Tuning a nanobody against a helix-turn-helix regulator

A lone tryptophan is the landmark of this site, sitting on a helix near a loop that carries phenylalanines and a proline, with charged residues scattered around them. The target is a helix-turn-helix transcriptional regulator from Xanthomonadaceae, possibly just one domain of it, and the binder is a nanobody. Every structure and outcome here is a model's prediction, and none has been checked at the bench.

Target sequence: MEPHCTNMLRIGEVCRRTGLSKSQVHRLTADFGFPRPIKLGKRATAWIEAEVESWLQQRITATREVA

Starting nanobody: QVQLQESGGGLVMTGGSLRLSCAVSGRTSSIQSVAWFRQAPGKEREFVSGMRLLFGYTYSADSVKDRFTISRDKTKNTVYLQMNSLKPEDTAVYYCAALAVLNLGGFRNEKDMDYWGQGTQVTVSS

The two are predicted to dock like this:
């Protein structure tokens, strides 16, 4: 079995990596325009790093295709 | 540009099933989401079911989530809406819509969608 690491990102790191504001991340998450978060506890929410990076890469690729 | 073409609509009896197809053509790599909306006569268009293509996440409106399933065939660039246990209140024109990768929006919101098909009629009779 190949081990894998699932890294979780909290809202601050998500914003830092994507350039989105907290309100944008929350709006997009609620509208299914951003990777779905994972509940870590009653009031703790995180995003899977690989999914956030894939979302960002998709935008990079699409931007570069248009240009 | 992206073009969407719905098919599979028609007349069906209450309790019956239909599968709608939405063929996506053009710059398909520029699309992040596909969603189905419907509009009954005299009513506003409403969200039915949607899918984010990258991760395959789906969401369906509460009124249909136990009866309708959205899926896709990536090799054919086609998204499907399997509609089971149809009721007369499901009668509407069904539209396929697509959301571009570069649009900061989500597939649940009609106003965010960048591309629309022409619609296909579904009529459910008693």
């Amino acid at each position: 079995m190949e081990p894998h690491c699932t890294n979780m990102l909290r809202i601050g790191e998500v914003c830092r990596r994507t350039g989105l504001s907290k309100s944008q991340v929350h709006r997009l998450t609620a509208d299914f325009g951003f990777p779905r978060p994972i509940k870590l506890g009653k009031r703790a929410t995180a995003w899977i790093e690989a999914e956030v990076e894939s979302w960002l890469q998709q935008r990079i690729t699409a931007t570069r295709e248009v240009a | 540009q992206v073009q969407l073409q719905e098919s599979g609509g028609g007349l069906v009896m209450t309790g019956g099933s239909l599968r709608l197809s939405c063929a996506v053509s053009g710059r398909t790599s520029s699309i992040q989401s596909v969603a189905w909306f419907r509009q009954a006569p005299g009513k506003e268009r409403e969200f039915v079911s949607g899918m984010r293509l990258l991760f395959g996440y789906t969401y369906s409106a509460d009124s249909v989530k136990d009866r309708f399933t959205i899926s896709r065939d990536k090799t054919k660039n086609t998204v499907y809406l399997q509609m089971n246990s149809l009721k007369p209140e499901d009668t509407a024109v069904y539209y396929c819509a697509a959301l571009a990768v570069l649009n900061l929006g989500g597939f649940r919101n009609e106003k965010d969608m960048d591309y629309w098909g022409q619609g296909t009629q579904v009529t459910v009779s008693s």

Numbering runs sequentially along each chain and follows no antibody scheme. Swaps are always in the nanobody, and each mutant is built on and compared with the incumbent, the best design so far. At the outset, CDR1 reaches the target's E65, CDR2 lies along target F32 to R36 and the helix bearing E51 and S54, and CDR3 runs from target A62 past the tryptophan, W55, to D31.

L99P/A100G changes two CDR3 residues, neither in steady contact with the target. Predicted binding is weaker, and the model cannot place the mutant with confidence. Lost contacts don't explain this, but a rigid proline next to a flexible glycine may disturb the shape of the loop.

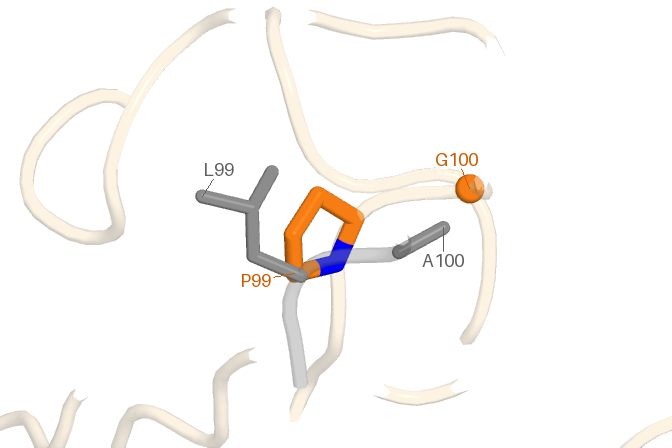
L99P/A100G, with old side chains gray and new ones orange; target residues, blue in these close-ups, are too distant to be drawn here. Only one of the repeated predictions is pictured each time, with dashes for its possible hydrogen bonds; the text counts only contacts that most of the models share.

S29R/Y59F replaces a CDR1 serine that hydrogen bonds to target E65 and a CDR2 tyrosine resting on target F32. The prediction is essentially unchanged. The arginine only grazes E65, while the phenylalanine still sits on F32, which suggests that the ring matters more there than the hydroxyl. The starting design stays.

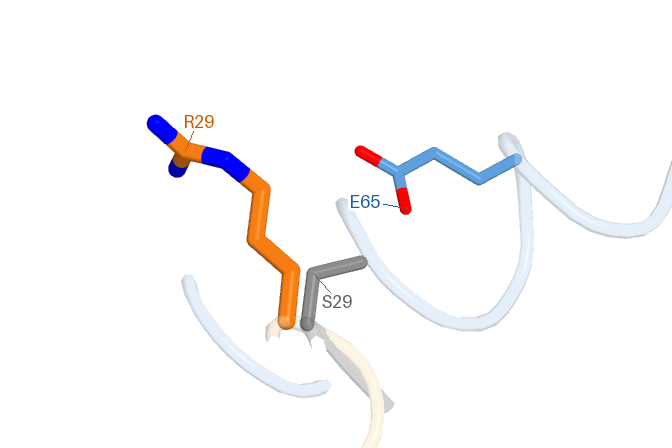
S29R with target E65.

G106L adds a side chain where CDR3 just brushes target D31, F32 and G33. The swap is predicted to be harmless, though no improvement, and is not kept. The leucine lies against D31 and the nanobody's R52 gains a salt bridge to that aspartate, but CDR2 loses contacts with target S54 and E51. There is evidently room here, and the gains and losses may cancel.

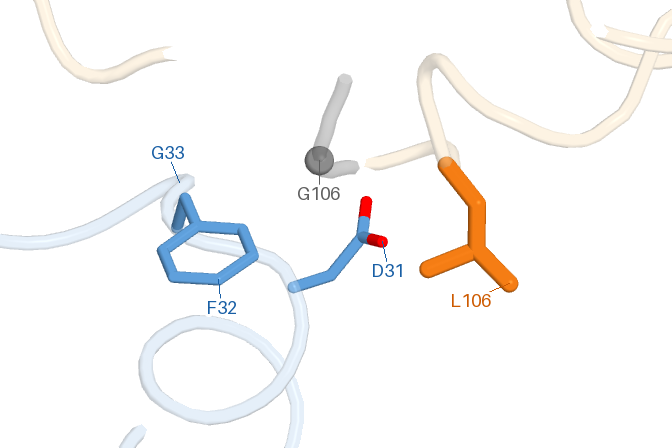
G106L with target D31, F32 and G33.

V101F/F107Q alters two CDR3 contacts. The valine sits against target Q58, R59 and A62, with a backbone hydrogen bond to R59, and the phenylalanine rests on target F32 while pairing backbones with D31. This mutant comes out behind in the prediction, with no reliable pose. A ring may be too bulky against the helix, or glutamine a poor partner for F32; the pair cannot tell us which.

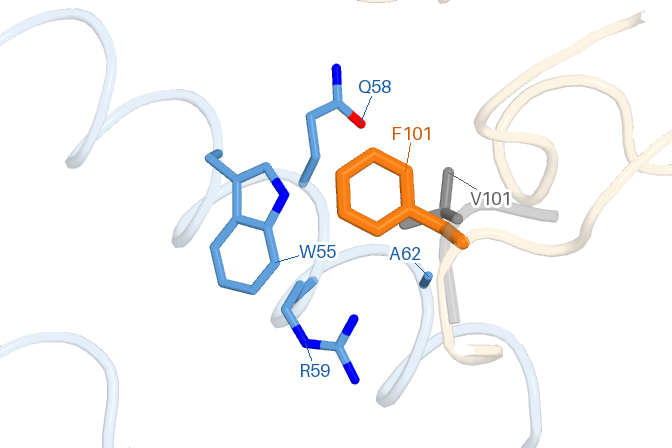
V101F with target W55, Q58, R59 and A62.

L54S/L104I takes on two leucines. The one in CDR2 leans on target S54 and Q58, and the one in CDR3 nestles among target L20, L28 and W55, its backbone bonded to target R27. The swaps are predicted to destabilize the complex, and no trustworthy pose emerges. Serine gives up nonpolar surface, and isoleucine branches closer to the backbone than leucine, so either could spoil a fit.

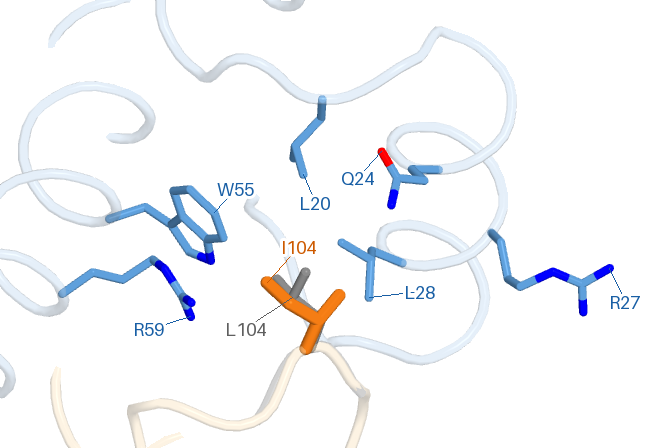
L104I with target L20, Q24, R27, L28, W55 and R59.

V101S/L104V shrinks both the valine on the target's Q58 to A62 stretch and the leucine among target L20, L28 and W55. Predicted binding is weaker, again without a dependable pose. Stripping carbon from both hydrophobic contacts probably leaves CDR3 too little to hold on with.

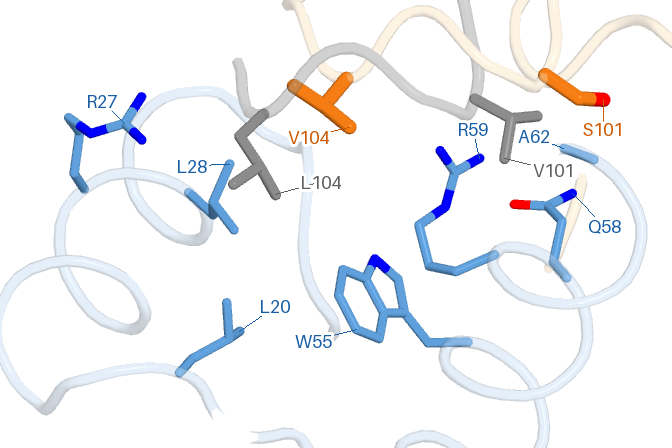
V101S/L104V with target L20, R27, L28, W55, Q58, R59 and A62.

Q32E/A100P changes a CDR1 glutamine that skims target G33 and Q58, and a CDR3 alanine with no lasting contact. The mutant comes out far ahead in the prediction and becomes the incumbent. The glutamate now also skims target R59, the proline makes no steady contact, and the nanobody's R108 settles against target D31, while CDR2 slips off target P35. These shifts hardly explain so large a gain. Attraction to R59 and a stiffer CDR3 are both plausible, and neither swap can take the credit alone.

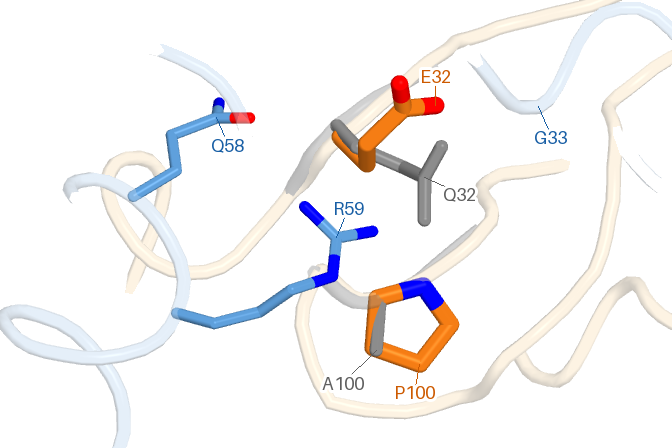
Q32E/A100P with target G33, Q58 and R59.

F55L/L104I swaps the CDR2 ring lying on target E51 and S54, along with the leucine touching target L20, L28 and W55. The pair is predicted to be harmful and is dropped. The new leucine at 55 keeps only E51, and the isoleucine no longer reaches L20. Both replacements seem to cover less of the target.

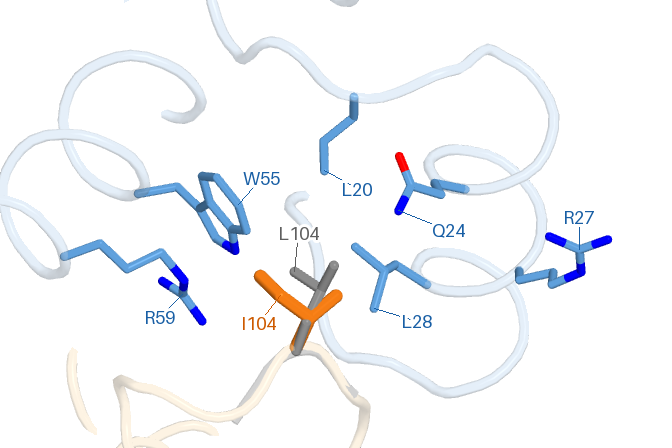
L104I with target L20, Q24, R27, L28, W55 and R59.

R52N shortens a CDR2 arginine that lies against target F34. Predicted binding is stronger, and this is the new incumbent. The asparagine hydrogen bonds to the backbone of target F32. Meanwhile the nanobody's F55 moves from target S54 onto P35 and W55, and its E32 forms a salt bridge with target R59. As a single swap, R52N earns the credit, probably because a compact, neutral amide suits the loop backbone and lets its neighbors settle in.

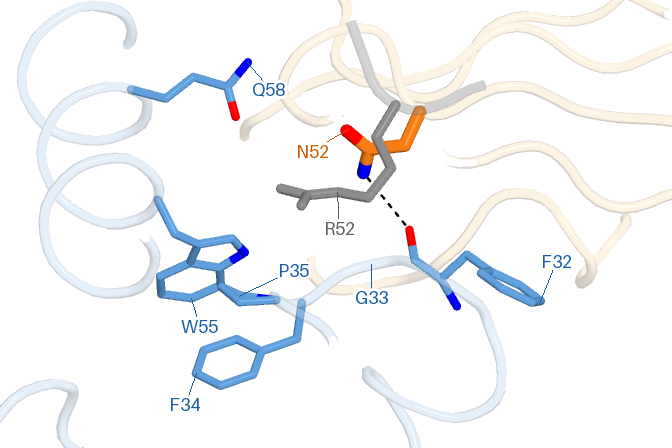
R52N with target F32, G33, F34, P35, W55 and Q58.

I31N/V101D makes two hydrophobic residues polar: a CDR1 isoleucine that grazes target Q58, and the valine on target Q58, R59 and A62. Predicted binding is much weaker, so the incumbent stands. The asparagine has no steady contact. The aspartate keeps the backbone bond to R59 but loses the valine's packing and forms no salt bridge, and the nanobody's S29 lets go of target E65. Despite the nearby arginine, position 101 appears to need a nonpolar side chain.

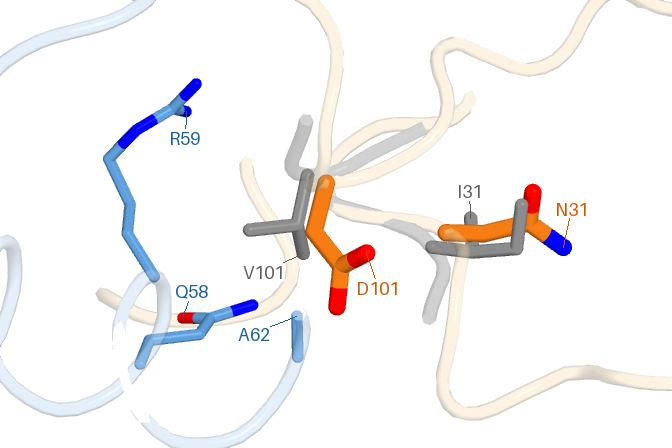
I31N/V101D with target Q58, R59 and A62.

F55H/Y59L replaces two CDR2 aromatics, the first lying on target P35, E51 and W55 and the second on target F32. The mutant falls far behind in the prediction. Histidine hydrogen bonds to the backbone of E51 but leaves P35 and W55, while leucine still touches F32. The nanobody's N52 and Y57 also lose their bonds to the target backbone. A new polar contact seems a poor trade for a well-seated hydrophobic ring.

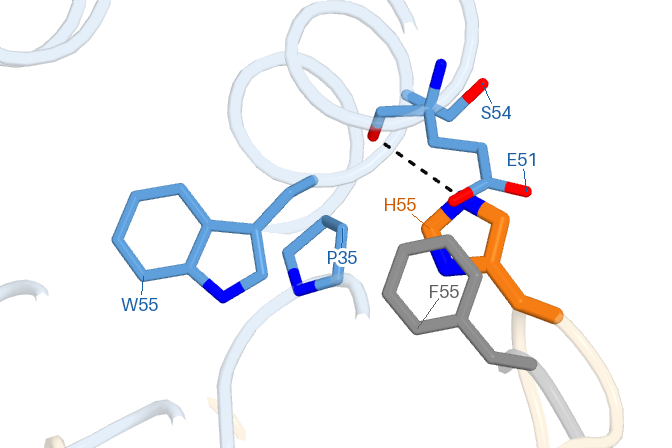
F55H with target P35, E51, S54 and W55.

G106N/D114N changes the glycine that brushes target D31, F32 and G33, plus a CDR3 aspartate with no steady contact. The swaps are predicted to stabilize the complex, and both join the incumbent. N106 lies against D31 and hydrogen bonds to it, and the nanobody's R108 gains a salt bridge to the same residue, although its F107 loses the backbone pairing there and its L104 leaves target L20. Since leucine at 106 made no difference earlier, the hydrogen bond is an appealing explanation. N114 still makes no steady contact, but removing its charge could also contribute.

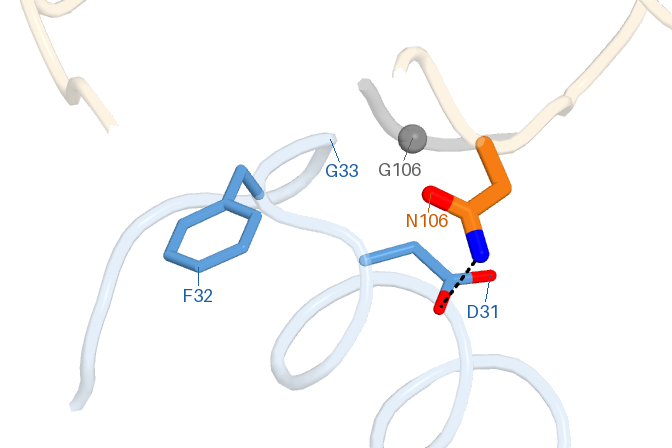
G106N with target D31, F32 and G33.

S30L/L104F enlarges a CDR1 serine at the fringe of target A62 and E65, and the leucine on target L28 and W55. Predicted binding stays about level, and the incumbent remains. The new leucine rests on A62, and the phenylalanine reaches target L20 while keeping L28, W55 and the backbone bond to target R27. This hydrophobic patch apparently has room for a ring, though the extra contact brings no net gain in this pairing.

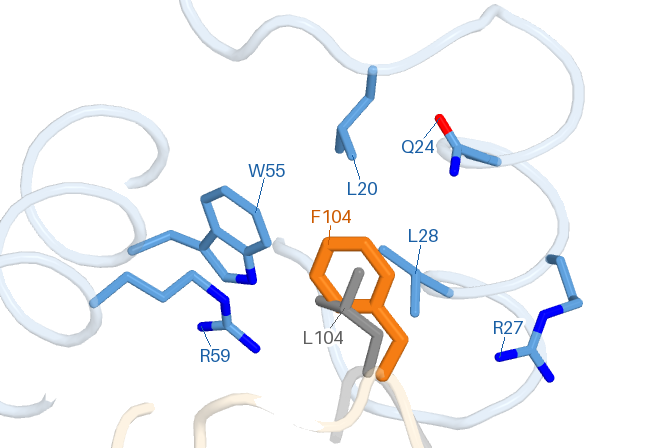
L104F with target L20, Q24, R27, L28, W55 and R59.

N106K/F107H replaces the asparagine bonded to target D31 and the phenylalanine on target F32. The prediction puts this mutant behind. Lysine makes only glancing contact with target R27 and D31, with no salt bridge. Histidine touches D31, F32 and G33 and makes a backbone bond to D31, but the nanobody's R108 comes off F32. Perhaps lysine is too long to do the asparagine's job, though the more polar ring may share the blame.

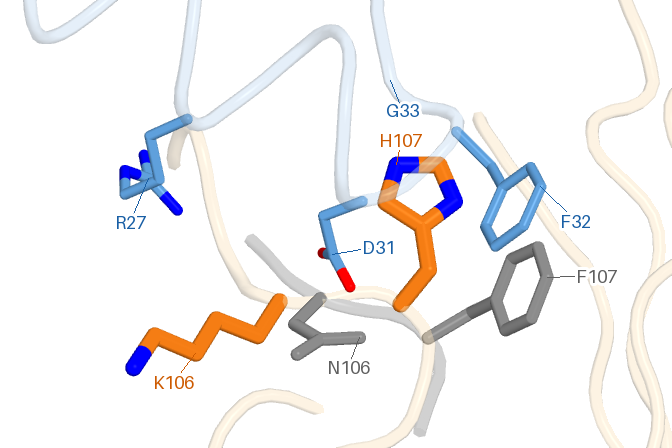
N106K/F107H with target R27, D31, F32 and G33.

Y57V/T58L changes a CDR2 tyrosine that spans target F32, P35 and R36 and bonds to the R36 backbone, together with a threonine that just meets F32. The swaps are predicted to destabilize the complex severely. Valine keeps only F32, and leucine has no steady contact. Losing the tyrosine's reach along the loop is the likeliest cause.

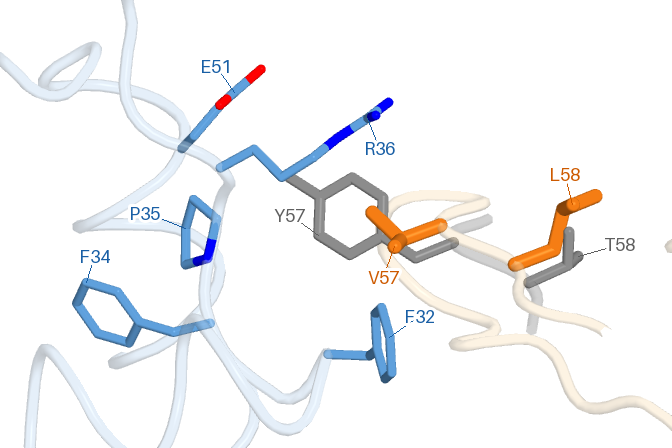
Y57V/T58L with target F32, F34, P35, R36 and E51.

F55W/F107M swaps the phenylalanine on target P35, E51 and W55 and the one on target F32. Predicted binding is weaker. The new tryptophan holds P35 and the target's W55 but trades E51 for F34, and methionine still lies on F32. The contacts offer little explanation; the larger ring may sit awkwardly, or a flexible methionine may match F32 less well.

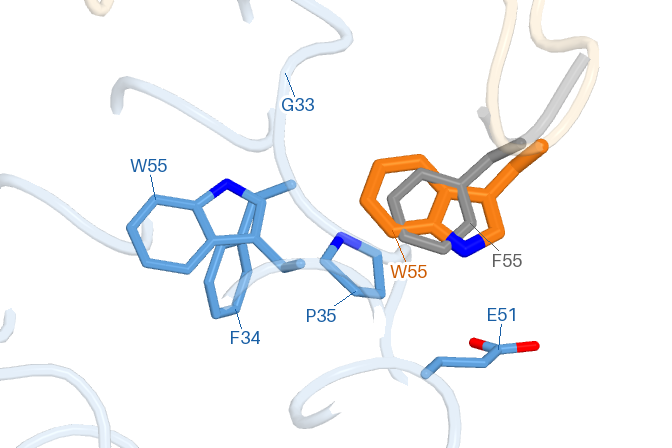
F55W with target G33, F34, P35, E51 and W55.

E32D/N106G shortens the glutamate paired with target R59 and removes the amide bonded to target D31. This is predicted to be very harmful. The aspartate keeps the salt bridge, but glycine barely reaches D31. The nanobody's R108 loses its bridge to D31, its D112 ends up near that like charge, and its L104 loses the backbone bond to target R27. That points toward position 106, although a cost from the shorter acid cannot be excluded.

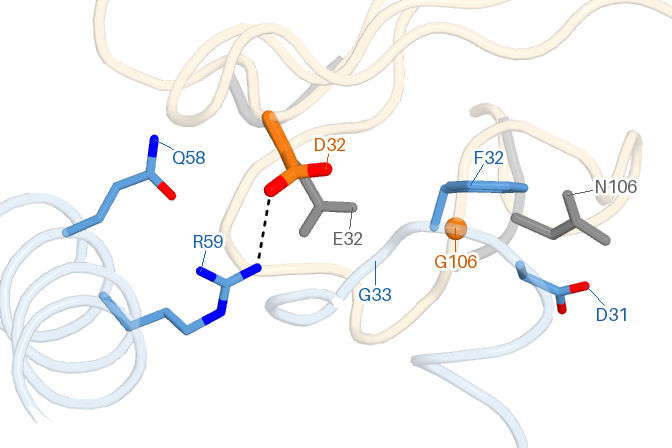
E32D/N106G with target D31, F32, G33, Q58 and R59.

F55P/L104I replaces the ring on target P35, E51 and W55, and the leucine on target L28 and W55. The mutant lands far behind in the prediction, and the model finds no convincing pose. Proline removes the aromatic surface and may bend CDR2. Isoleucine at 104 has lost in every pairing, but it is never tried alone.

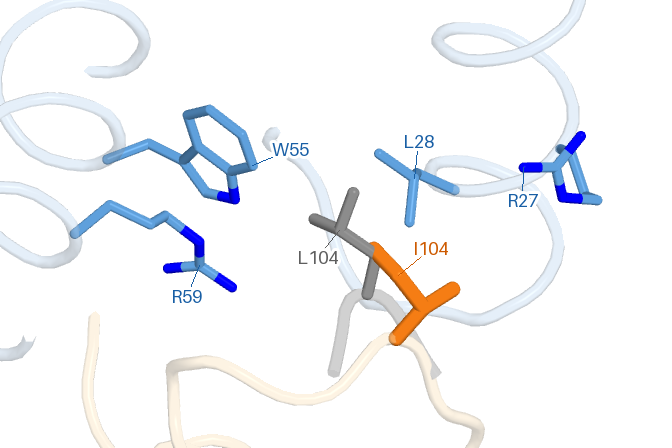
L104I with target R27, L28, W55 and R59.

The best design overall carries Q32E, R52N, A100P, G106N and D114N. Its predicted binding is far stronger than the starting nanobody's, and its interface is modelled with confidence.

Final nanobody: QVQLQESGGGLVMTGGSLRLSCAVSGRTSSIESVAWFRQAPGKEREFVSGMNLLFGYTYSADSVKDRFTISRDKTKNTVYLQMNSLKPEDTAVYYCAALPVLNLGNFRNEKDMNYWGQGTQVTVSS

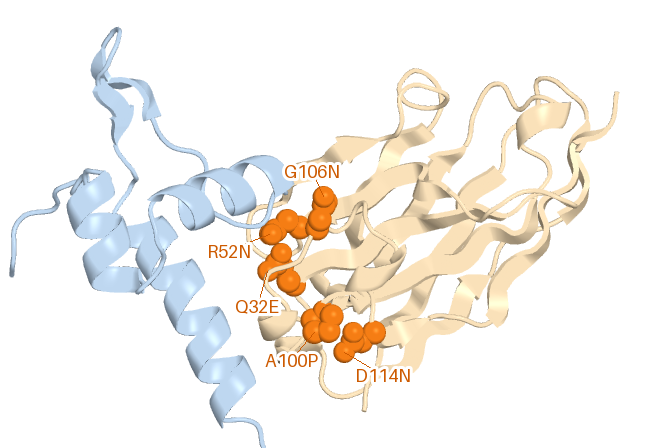
The final complex, with the target pale blue, the nanobody pale orange and the side chains that differ from the start as orange spheres.

The predictions favor a binder that covers the target's W55 and its neighbors with well-fitted nonpolar side chains. That means phenylalanine at nanobody position 55 against target P35 and W55, leucine or perhaps phenylalanine at 104 against target L28 and W55, and valine at 101 against target Q58, R59 and A62. Along the target's F32 to R36 loop, they favor tyrosine at 57, an aromatic at 59 and phenylalanine at 107.

Around that core, the preferred polar residues are asparagine at 52 for the backbone of target F32, asparagine at 106 and arginine at 108 for target D31, and glutamate at 32 for target R59. Proline at 100 and asparagine at 114 belong to winning pairs without steadily touching the target.

The models discourage shrinking the aromatics at 55 and 57, putting a polar or bulky residue at 101, using isoleucine or valine at 104, and placing proline at 55 or 99. Adding a charge merely because an opposite one is nearby also brings no predicted gain at 29, 101 or 106. Most of these lessons come from paired swaps, so they are firmer for the combinations than for any one residue.